Variants of a minibinder against a Bacillus thioesterase II family protein

The target is a thioesterase II family protein from Bacillus.

Target sequence: MTHPIKLFCIPHAGGLSSIYSEWSNSVGPEIELIPVELAGRGSRFSENPYKTINQAIDDITELILRKCDNKCYAIYGHSMGAYISYEVILKLMKVTDNLPQHLFVSGKGAPYLTKETFISGLPDKQVIQWLNKLGGIPKELIENYELMKLFLPVIRNDYKLIESYNHNIKKKYQMLR

Starting binder sequence: PRWLRLPFAGHTLYLALEPASPGTVPVELTDDDGEQAYYAIRRDGDVVEVFDEPAEPDVIDARR

Folding the sequences together gives this model.
């Protein structure tokens, strides 16, 4: 019996693993969906948030090594998750021969071109206005400031990580060109 | 090679069920406009290659 391919899904900034719940209705029996939960949110809300993007990369690399169970797998990453998944693959290539079958990434443009704003440093109401303009946040959360205050630290921290990463990758890309 | 067809972000993706080449990871990037780019990550680092999606694969529909 062929074993299903494990698909690890890494969320965007501020995202919960539950954003991928609807995908279980779209994948067939050949795919085992494994939504990734990042530290400091959802089922991991009691853990400290990552202080650096490298901590996130290490955490997710270790999770994949444990959960792939030496079977076939693939990785999906959206926005922040795309950058993390790319770096995770580079780490996997150094530590295992069991590489993912495929990487799926979605998101806007190259990272070194996307540093117009520093969302992590804005006041709460401006962060909320920014998130509302982007869409993808449930109206129930946007309209409930008390609930939003619980999630803003996580969202703010995630943007801090990706803003720092975008700065560093711009330097790396310039050296490689 | 066997390919699994996935609906993904309004597009169709083809996932190889076996590695295409040892030491490489095929990548499909979809931007916010739905435009796709295809490349590979090699074991020696961030080297990127462009490749075409399968034209007529042995495709298995991921949805039943």
């Amino acid at each position: 019996m062929t074993h299903p391919i494990k698909l690890f899904c890494i969320p965007h900034a501020g995202g919960l693993s539950s954003i991928y719940s609807e995908w279980s209705n779209s994948v067939g029996p050949e795919i085992e969906l494994i939504p990734v939960e990042l530290a400091g949110r959802g089922s991991r809300f009691s853990e400290n948030p990552y202080k650096t993007i490298n901590q996130a990369i290490d955490d997710i690399t270790e999770l994949i090594l444990r959960k792939c169970d030496n079977k076939c797998y693939a990785i999906y990453g959206h926005s922040m998750g795309a950058y993390i998944s790319y770096e995770v693959i580079l780490k996997l290539m150094k530590v295992t021969d069991n590489l993912p079958q495929h990487l799926f990434v979605s998101g806007k443009g190259a990272p070194y071109l996307t540093k117009e704003t520093f969302i992590s440093g804005l006041p709460d109401k401006q962060v909320i206005q920014w998130l509302n303009k982007l869409g993808g946040i449930p109206k129930e959360l946007i309209e409930n400031y008390e609930l939003m205050k619980l999630f803003l630290p996580v969202i703010r921290n995630d943007y801090k990580l990706i803003e720092s990463y975008n700065h560093n990758i711009k330097k790396k890309y310039q050296m490689l060109r | 090679p066997r390919w699994l067809r996935l609906p993904f972000a309004g597009h169709t993706l083809y996932l190889a069920l076996e590695p295409a080449s040892p030491g490489t990871v095929p990548v499909e990037l979809t931007d916010d406009d739905g435009e796709q780019a295809y490349y590979a990550i090699r074991r020696d680092g961030d080297v990127v290659e462009v490749f075409d999606e399968p034209a007529e694969p042995d495709v298995i529909d991921a949805r039943r």

All structures and effects on binding are computed rather than measured, reflecting how a structure prediction model judges each interface.

The first design, Ala16Asn with Val25Asp, is less likely to bind than the start, by the model. Binder Val25, on strand 3, sits among target Ile89, Met93, Leu99, Pro100 and His102, while binder Ala16, on strand 2, only grazes the target. The variant cannot be placed reliably, plausibly because a charge is costly in that largely nonpolar pocket.

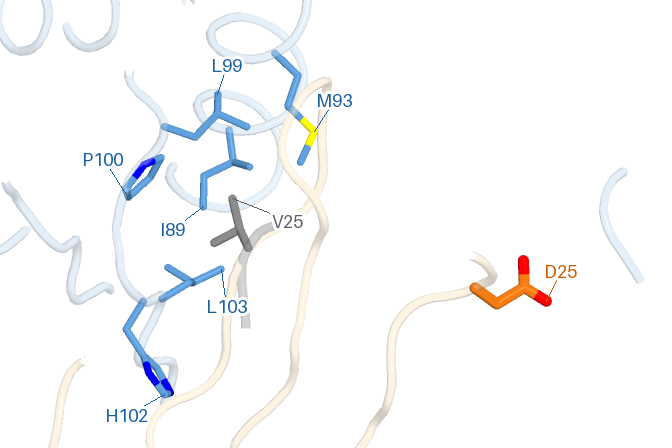
Val25Asp, laid onto the earlier pose near target Ile89, Met93 and Leu99, with the old side chain gray, the new one orange and target residues blue. Throughout, dashed lines are the polar contacts of just the one model drawn; a bond that most other predictions lack is treated as absent in the text.

Leu29Phe with Thr30Gly also lowers the predicted likelihood of binding. On the binder's strand 3, Leu29 rests against target Val105, and Thr30 forms backbone hydrogen bonds with target Val105 and Gly107. No dependable complex emerges after the changes. Glycine may loosen the paired strand, or phenylalanine may be too bulky.

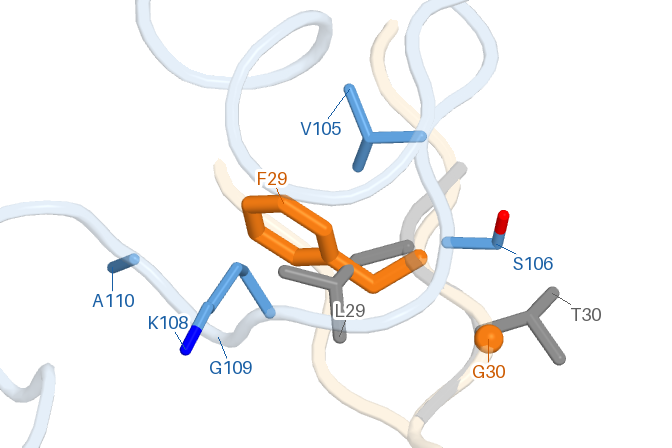
Leu29Phe and Thr30Gly beside target Val105, Ser106 and Lys108.

With Arg42Val and Gly45Tyr, the model finds binding less likely than for the start. The original loop residues only brush target Met93 and Leu90, respectively, and such marginal contacts do not explain why the variant's placement becomes uncertain.

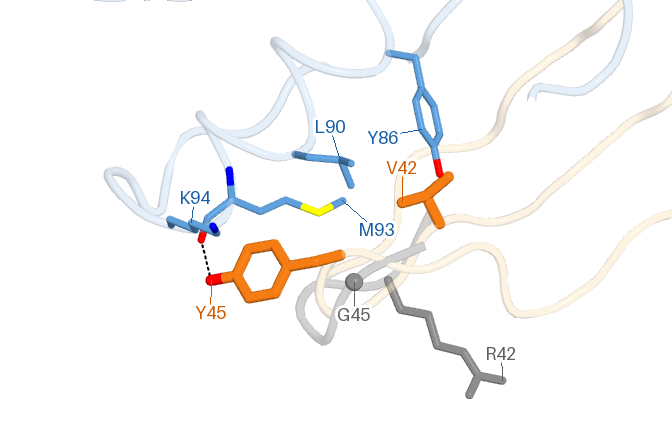
Gly45Tyr and Arg42Val near target Tyr86, Leu90, Met93 and Lys94.

Pro19Leu with Arg43Val is likewise predicted to be less likely to bind. Both lie in binder loops. Pro19 hardly reaches target Gln101, but Arg43 lies against target Met93, hydrogen bonds to its backbone and forms a salt bridge with target Asp97. Valine can make neither polar interaction, which may be why the model settles on no clear arrangement.

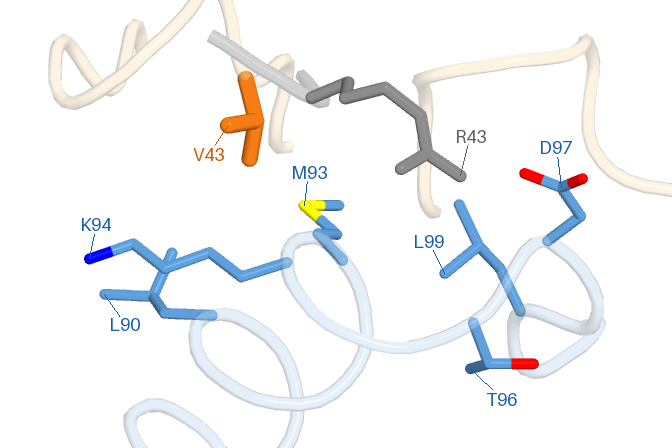
Arg43Val near target Met93 and Asp97.

Leu4Lys with Glu28Thr is more likely to bind, by the model, and becomes the best design so far. On strand 1, Leu4 touches target Glu30 and Ile31, whereas lysine keeps only Glu30, whose charge it complements. On strand 3, Thr28 retains the backbone pairing with target Leu103 and Val105 and the contact with Phe104, and adds a hydrogen bond to target His102. Threonine also suits a strand, though either change could account for the gain.

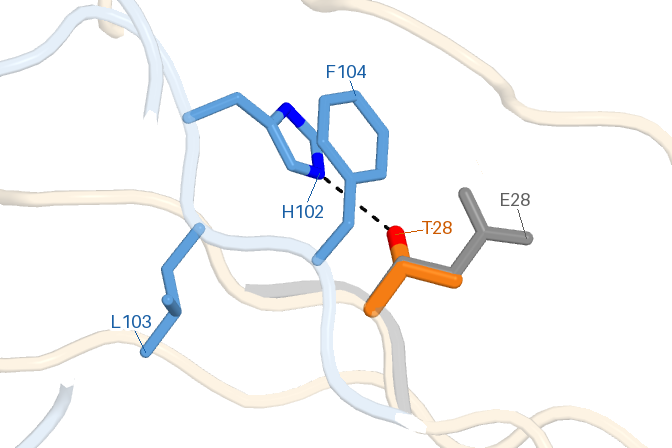
Glu28Thr beside target His102, Leu103 and Phe104.

Adding Phe8Lys and Pro26Tyr to that design makes binding far less likely in the prediction. Phe8, on the binder's strand 1, nestles against target Trp23 and Tyr76, while lysine only skims target Glu22 and Trp23, and the binder shifts. On strand 3, Tyr26 preserves proline's contacts with target His102 and Leu103, so the lost aromatic packing is the likelier cause.

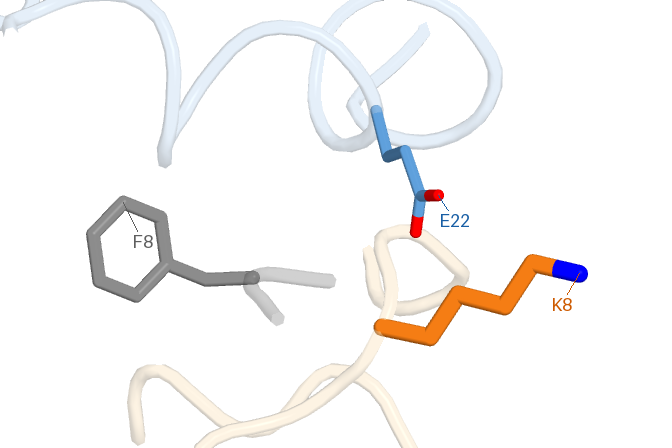
Phe8Lys near target Glu22, with the old binder laid onto the new pose.

The model rates Gly45Trp with Arg63His less likely to bind than the best design so far. Binder Gly45 lightly touches target Tyr86 and Leu90, but tryptophan finds no lasting contact, and loop position 63 has none with either residue. The contacts leave the decline unexplained.

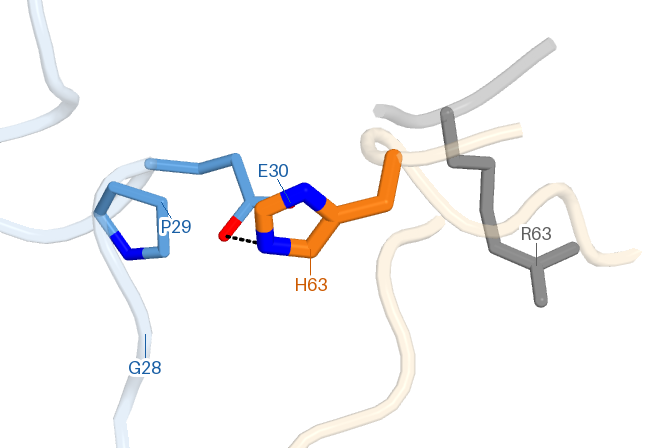
Arg63His near target Gly28, Pro29 and Glu30.

Lys4Asn with Thr28Tyr is far less likely to bind, by the model. The changes remove the positive charge beside target Glu30 and the short hydroxyl side chain that bonds to target His102, and the binder no longer docks convincingly. Tyrosine may also be too large for the space beside target Phe104.

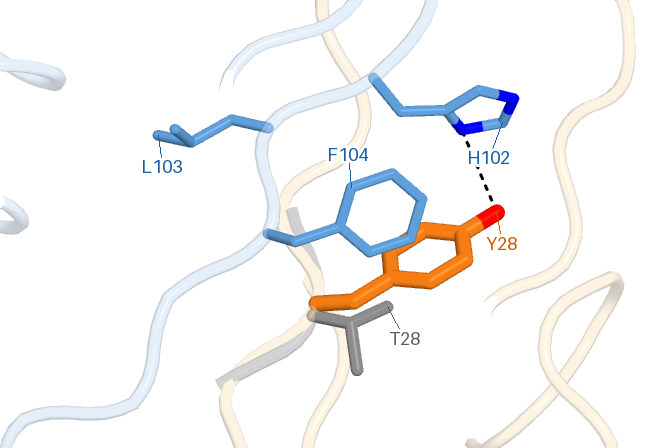
Thr28Tyr beside target His102, Leu103 and Phe104.

Glu18Gln and Ile41Arg together reduce the modelled chance of binding. Ile41, on the binder's strand 4, meets target Tyr86, Ile89 and Met93. Arginine holds none of these contacts and the binder moves, suggesting that this nonpolar patch accommodates a long, charged side chain poorly. Binder loop position 18 loses only a faint contact with target Gln101.

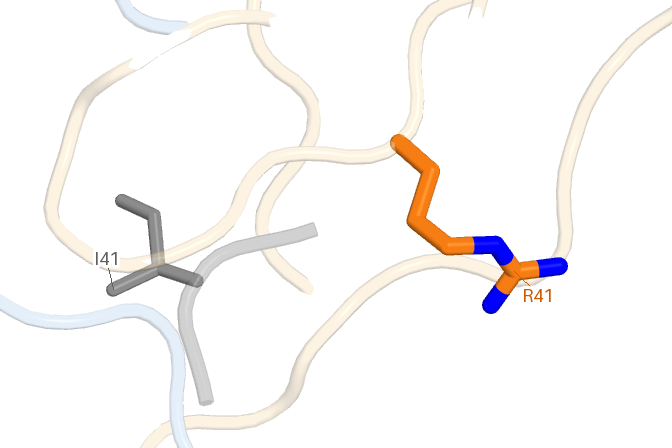
Ile41Arg, with the old binder laid onto the new pose and no target residue near enough to draw.

For Pro7Tyr with Leu15Ser, binding is again predicted to be less likely. Leu15, on the binder's strand 2, lies against target Ile5 and Phe104, and Pro7, on strand 1, just reaches target Ser26. Neither replacement keeps a consistent contact, and the binder is displaced. Serine is probably too small and polar to cover the surface that leucine buries.

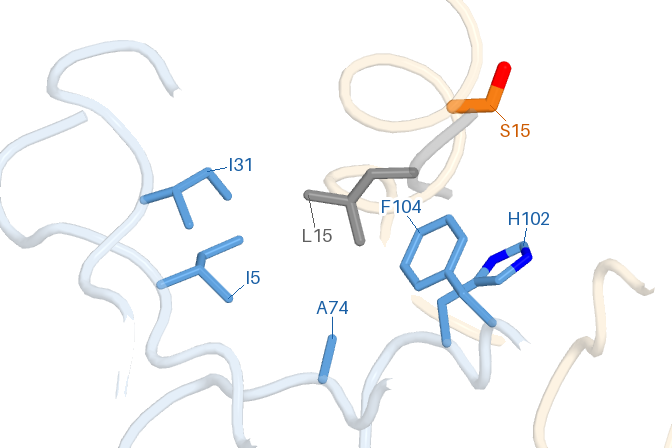
Leu15Ser near target Ile5, Ala74 and Phe104.

Glu18Val with Arg64Lys leaves the predicted likelihood of binding about the same and is not kept. Binder Glu18 gives up a glancing contact with target Gln101, and the terminal residue stays off the interface either way, consistent with both positions contributing little.

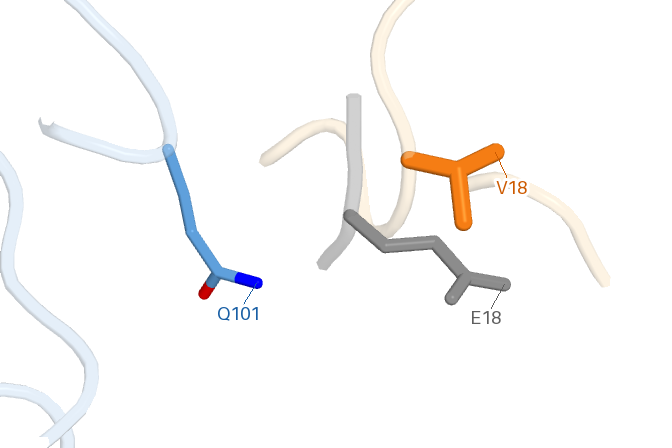
Glu18Val near target Gln101.

Leu6Phe with Thr30Ile is far more likely to bind, by the model, and both changes join Lys4 and Thr28 in the best design so far. Where Leu6 on strand 1 reaches only target Ile31, phenylalanine spans target Leu7, Val27, Ile31 and Phe104, apparently filling a hydrophobic hollow. Binder Ile30 maintains the backbone bond to target Val105 and adds packing against Ser106. Binder Phe8 also gains a contact with target Cys9. Both changes may contribute.

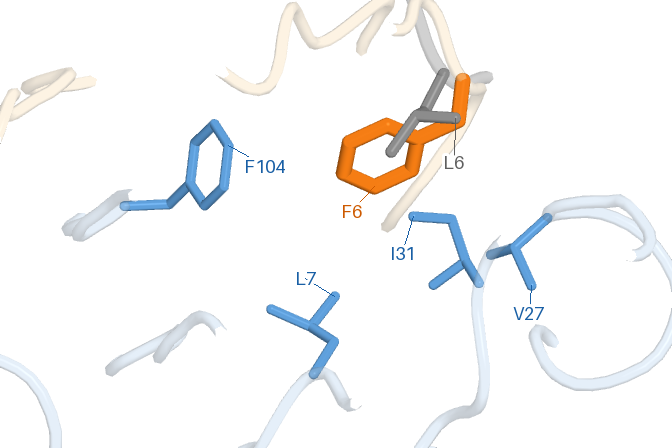
Leu6Phe among target Leu7, Val27, Ile31 and Phe104.

On this background, Ala9Asp with Leu29Glu is about as likely to bind in the model's view, and is set aside. Binder loop residue Asp9 sits more firmly against target Trp23 than alanine does. Binder Glu29 keeps the contact with target Val105 and forms a salt bridge with Lys108. The cost of drawing charged groups out of water may offset these additions.

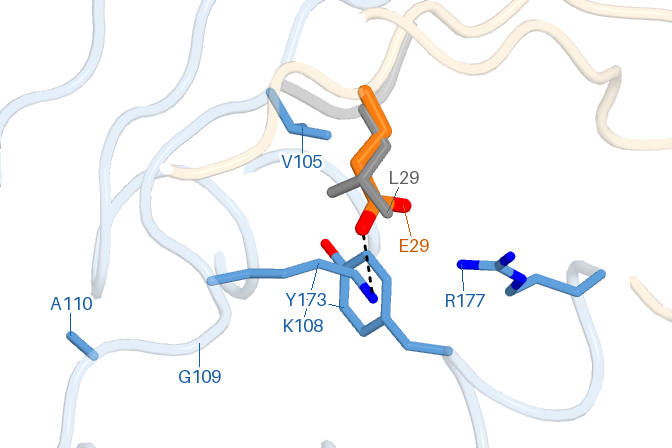
Leu29Glu near target Val105, Lys108, Tyr173 and Arg177.

Val27Phe with Ile30His makes the design less likely to bind, according to the model. On strand 3, Phe27 extends from target Leu103 to Val105, while His30 keeps its backbone bond but loses the packing on target Ser106. Binder Phe6 and Phe8 also lose touch with target Phe104 and Val27, respectively, so the new rings may unsettle the neighboring hydrophobic cluster despite new contacts elsewhere.

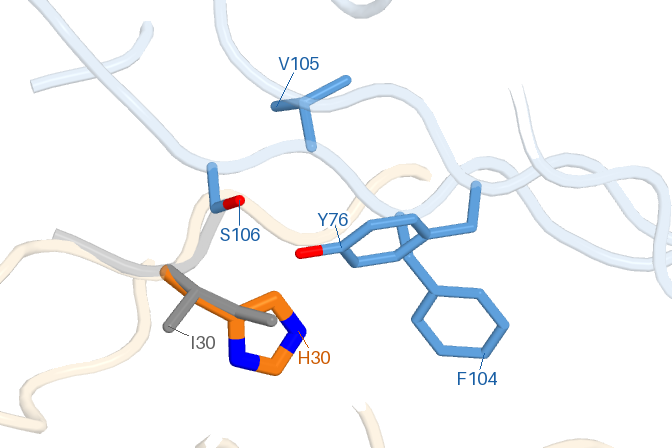
Ile30His near target Tyr76, Phe104, Val105 and Ser106.

Lys4Arg with Ala16Ser has no appreciable effect on the predicted chance of binding and is not carried forward. Binder Arg4 preserves the salt bridge that lysine now makes with target Glu30, adding a bond to its backbone and a contact with target Ile5. Binder position 16 bonds to target His102 through the backbone with either residue. The important interactions appear to be present already.

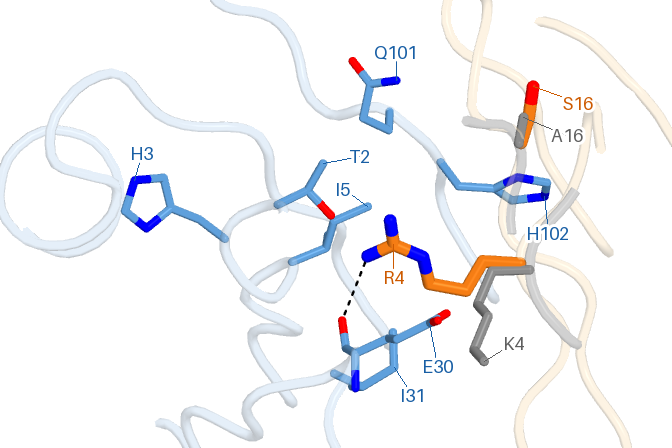
Lys4Arg and Ala16Ser near target Ile5, Glu30, Gln101 and His102.

Leu29Glu with Arg42Asp is more likely to bind than the best design so far, by the model, and replaces it. Binder Glu29 rests on target Val105 as leucine does, this time without the salt bridge, and binder Asp42 only brushes target Leu90 and Met93. Binder Arg63 gains a contact with target Gly28, while binder Leu15 and Ile41 lose some packing. These contacts do not explain the gain. The earlier neutral result for Leu29Glu with Ala9Asp might point to Arg42Asp, but neither change is tested alone.

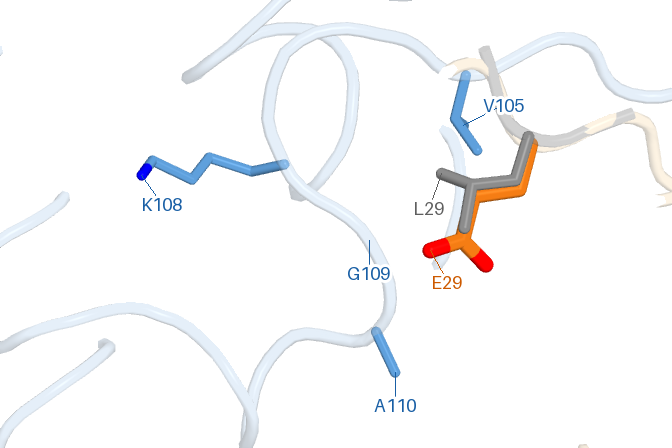
Leu29Glu beside target Val105, Lys108, Gly109 and Ala110.

The best design overall carries Leu4Lys, Leu6Phe, Glu28Thr, Leu29Glu, Thr30Ile and Arg42Asp. The model is confident in its interface and finds it far more likely to bind than the start.

Final binder sequence: PRWKRFPFAGHTLYLALEPASPGTVPVTEIDDDGEQAYYAIDRDGDVVEVFDEPAEPDVIDARR

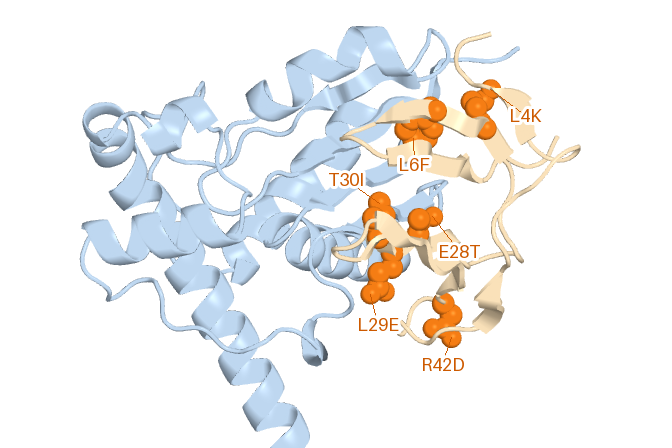
The final complex, with the target pale blue, the binder pale orange and side chains that differ from the start as orange spheres.

The predictions favor a binder that pairs a strand with the target's Leu103 to Val105 segment and covers the adjoining hydrophobic surface. Binder positions 26, 28 and 30 supply the backbone bonds, with the beta-branched threonine at 28 and isoleucine at 30 in the best designs. Phenylalanines at 6 and 8 cover the region around target Leu7, Trp23, Val27 and Tyr76, leucines at 13 and 15 meet target Phe104, and valine at 25 fits beside target Ile89 and Met93. At the edge, lysine or arginine at binder position 4 complements target Glu30.

Because the changes come in pairs, the cautions for single positions are inferences. The predictions disfavor charged or small polar residues at binder positions 8, 15, 25 and 41, bulky rings along 27 to 30, glycine at 30, and replacing Arg43 with a short nonpolar residue. Added polar contacts at the rim do not reliably help, and the largest predicted gain accompanies fuller hydrophobic packing beside the paired strand.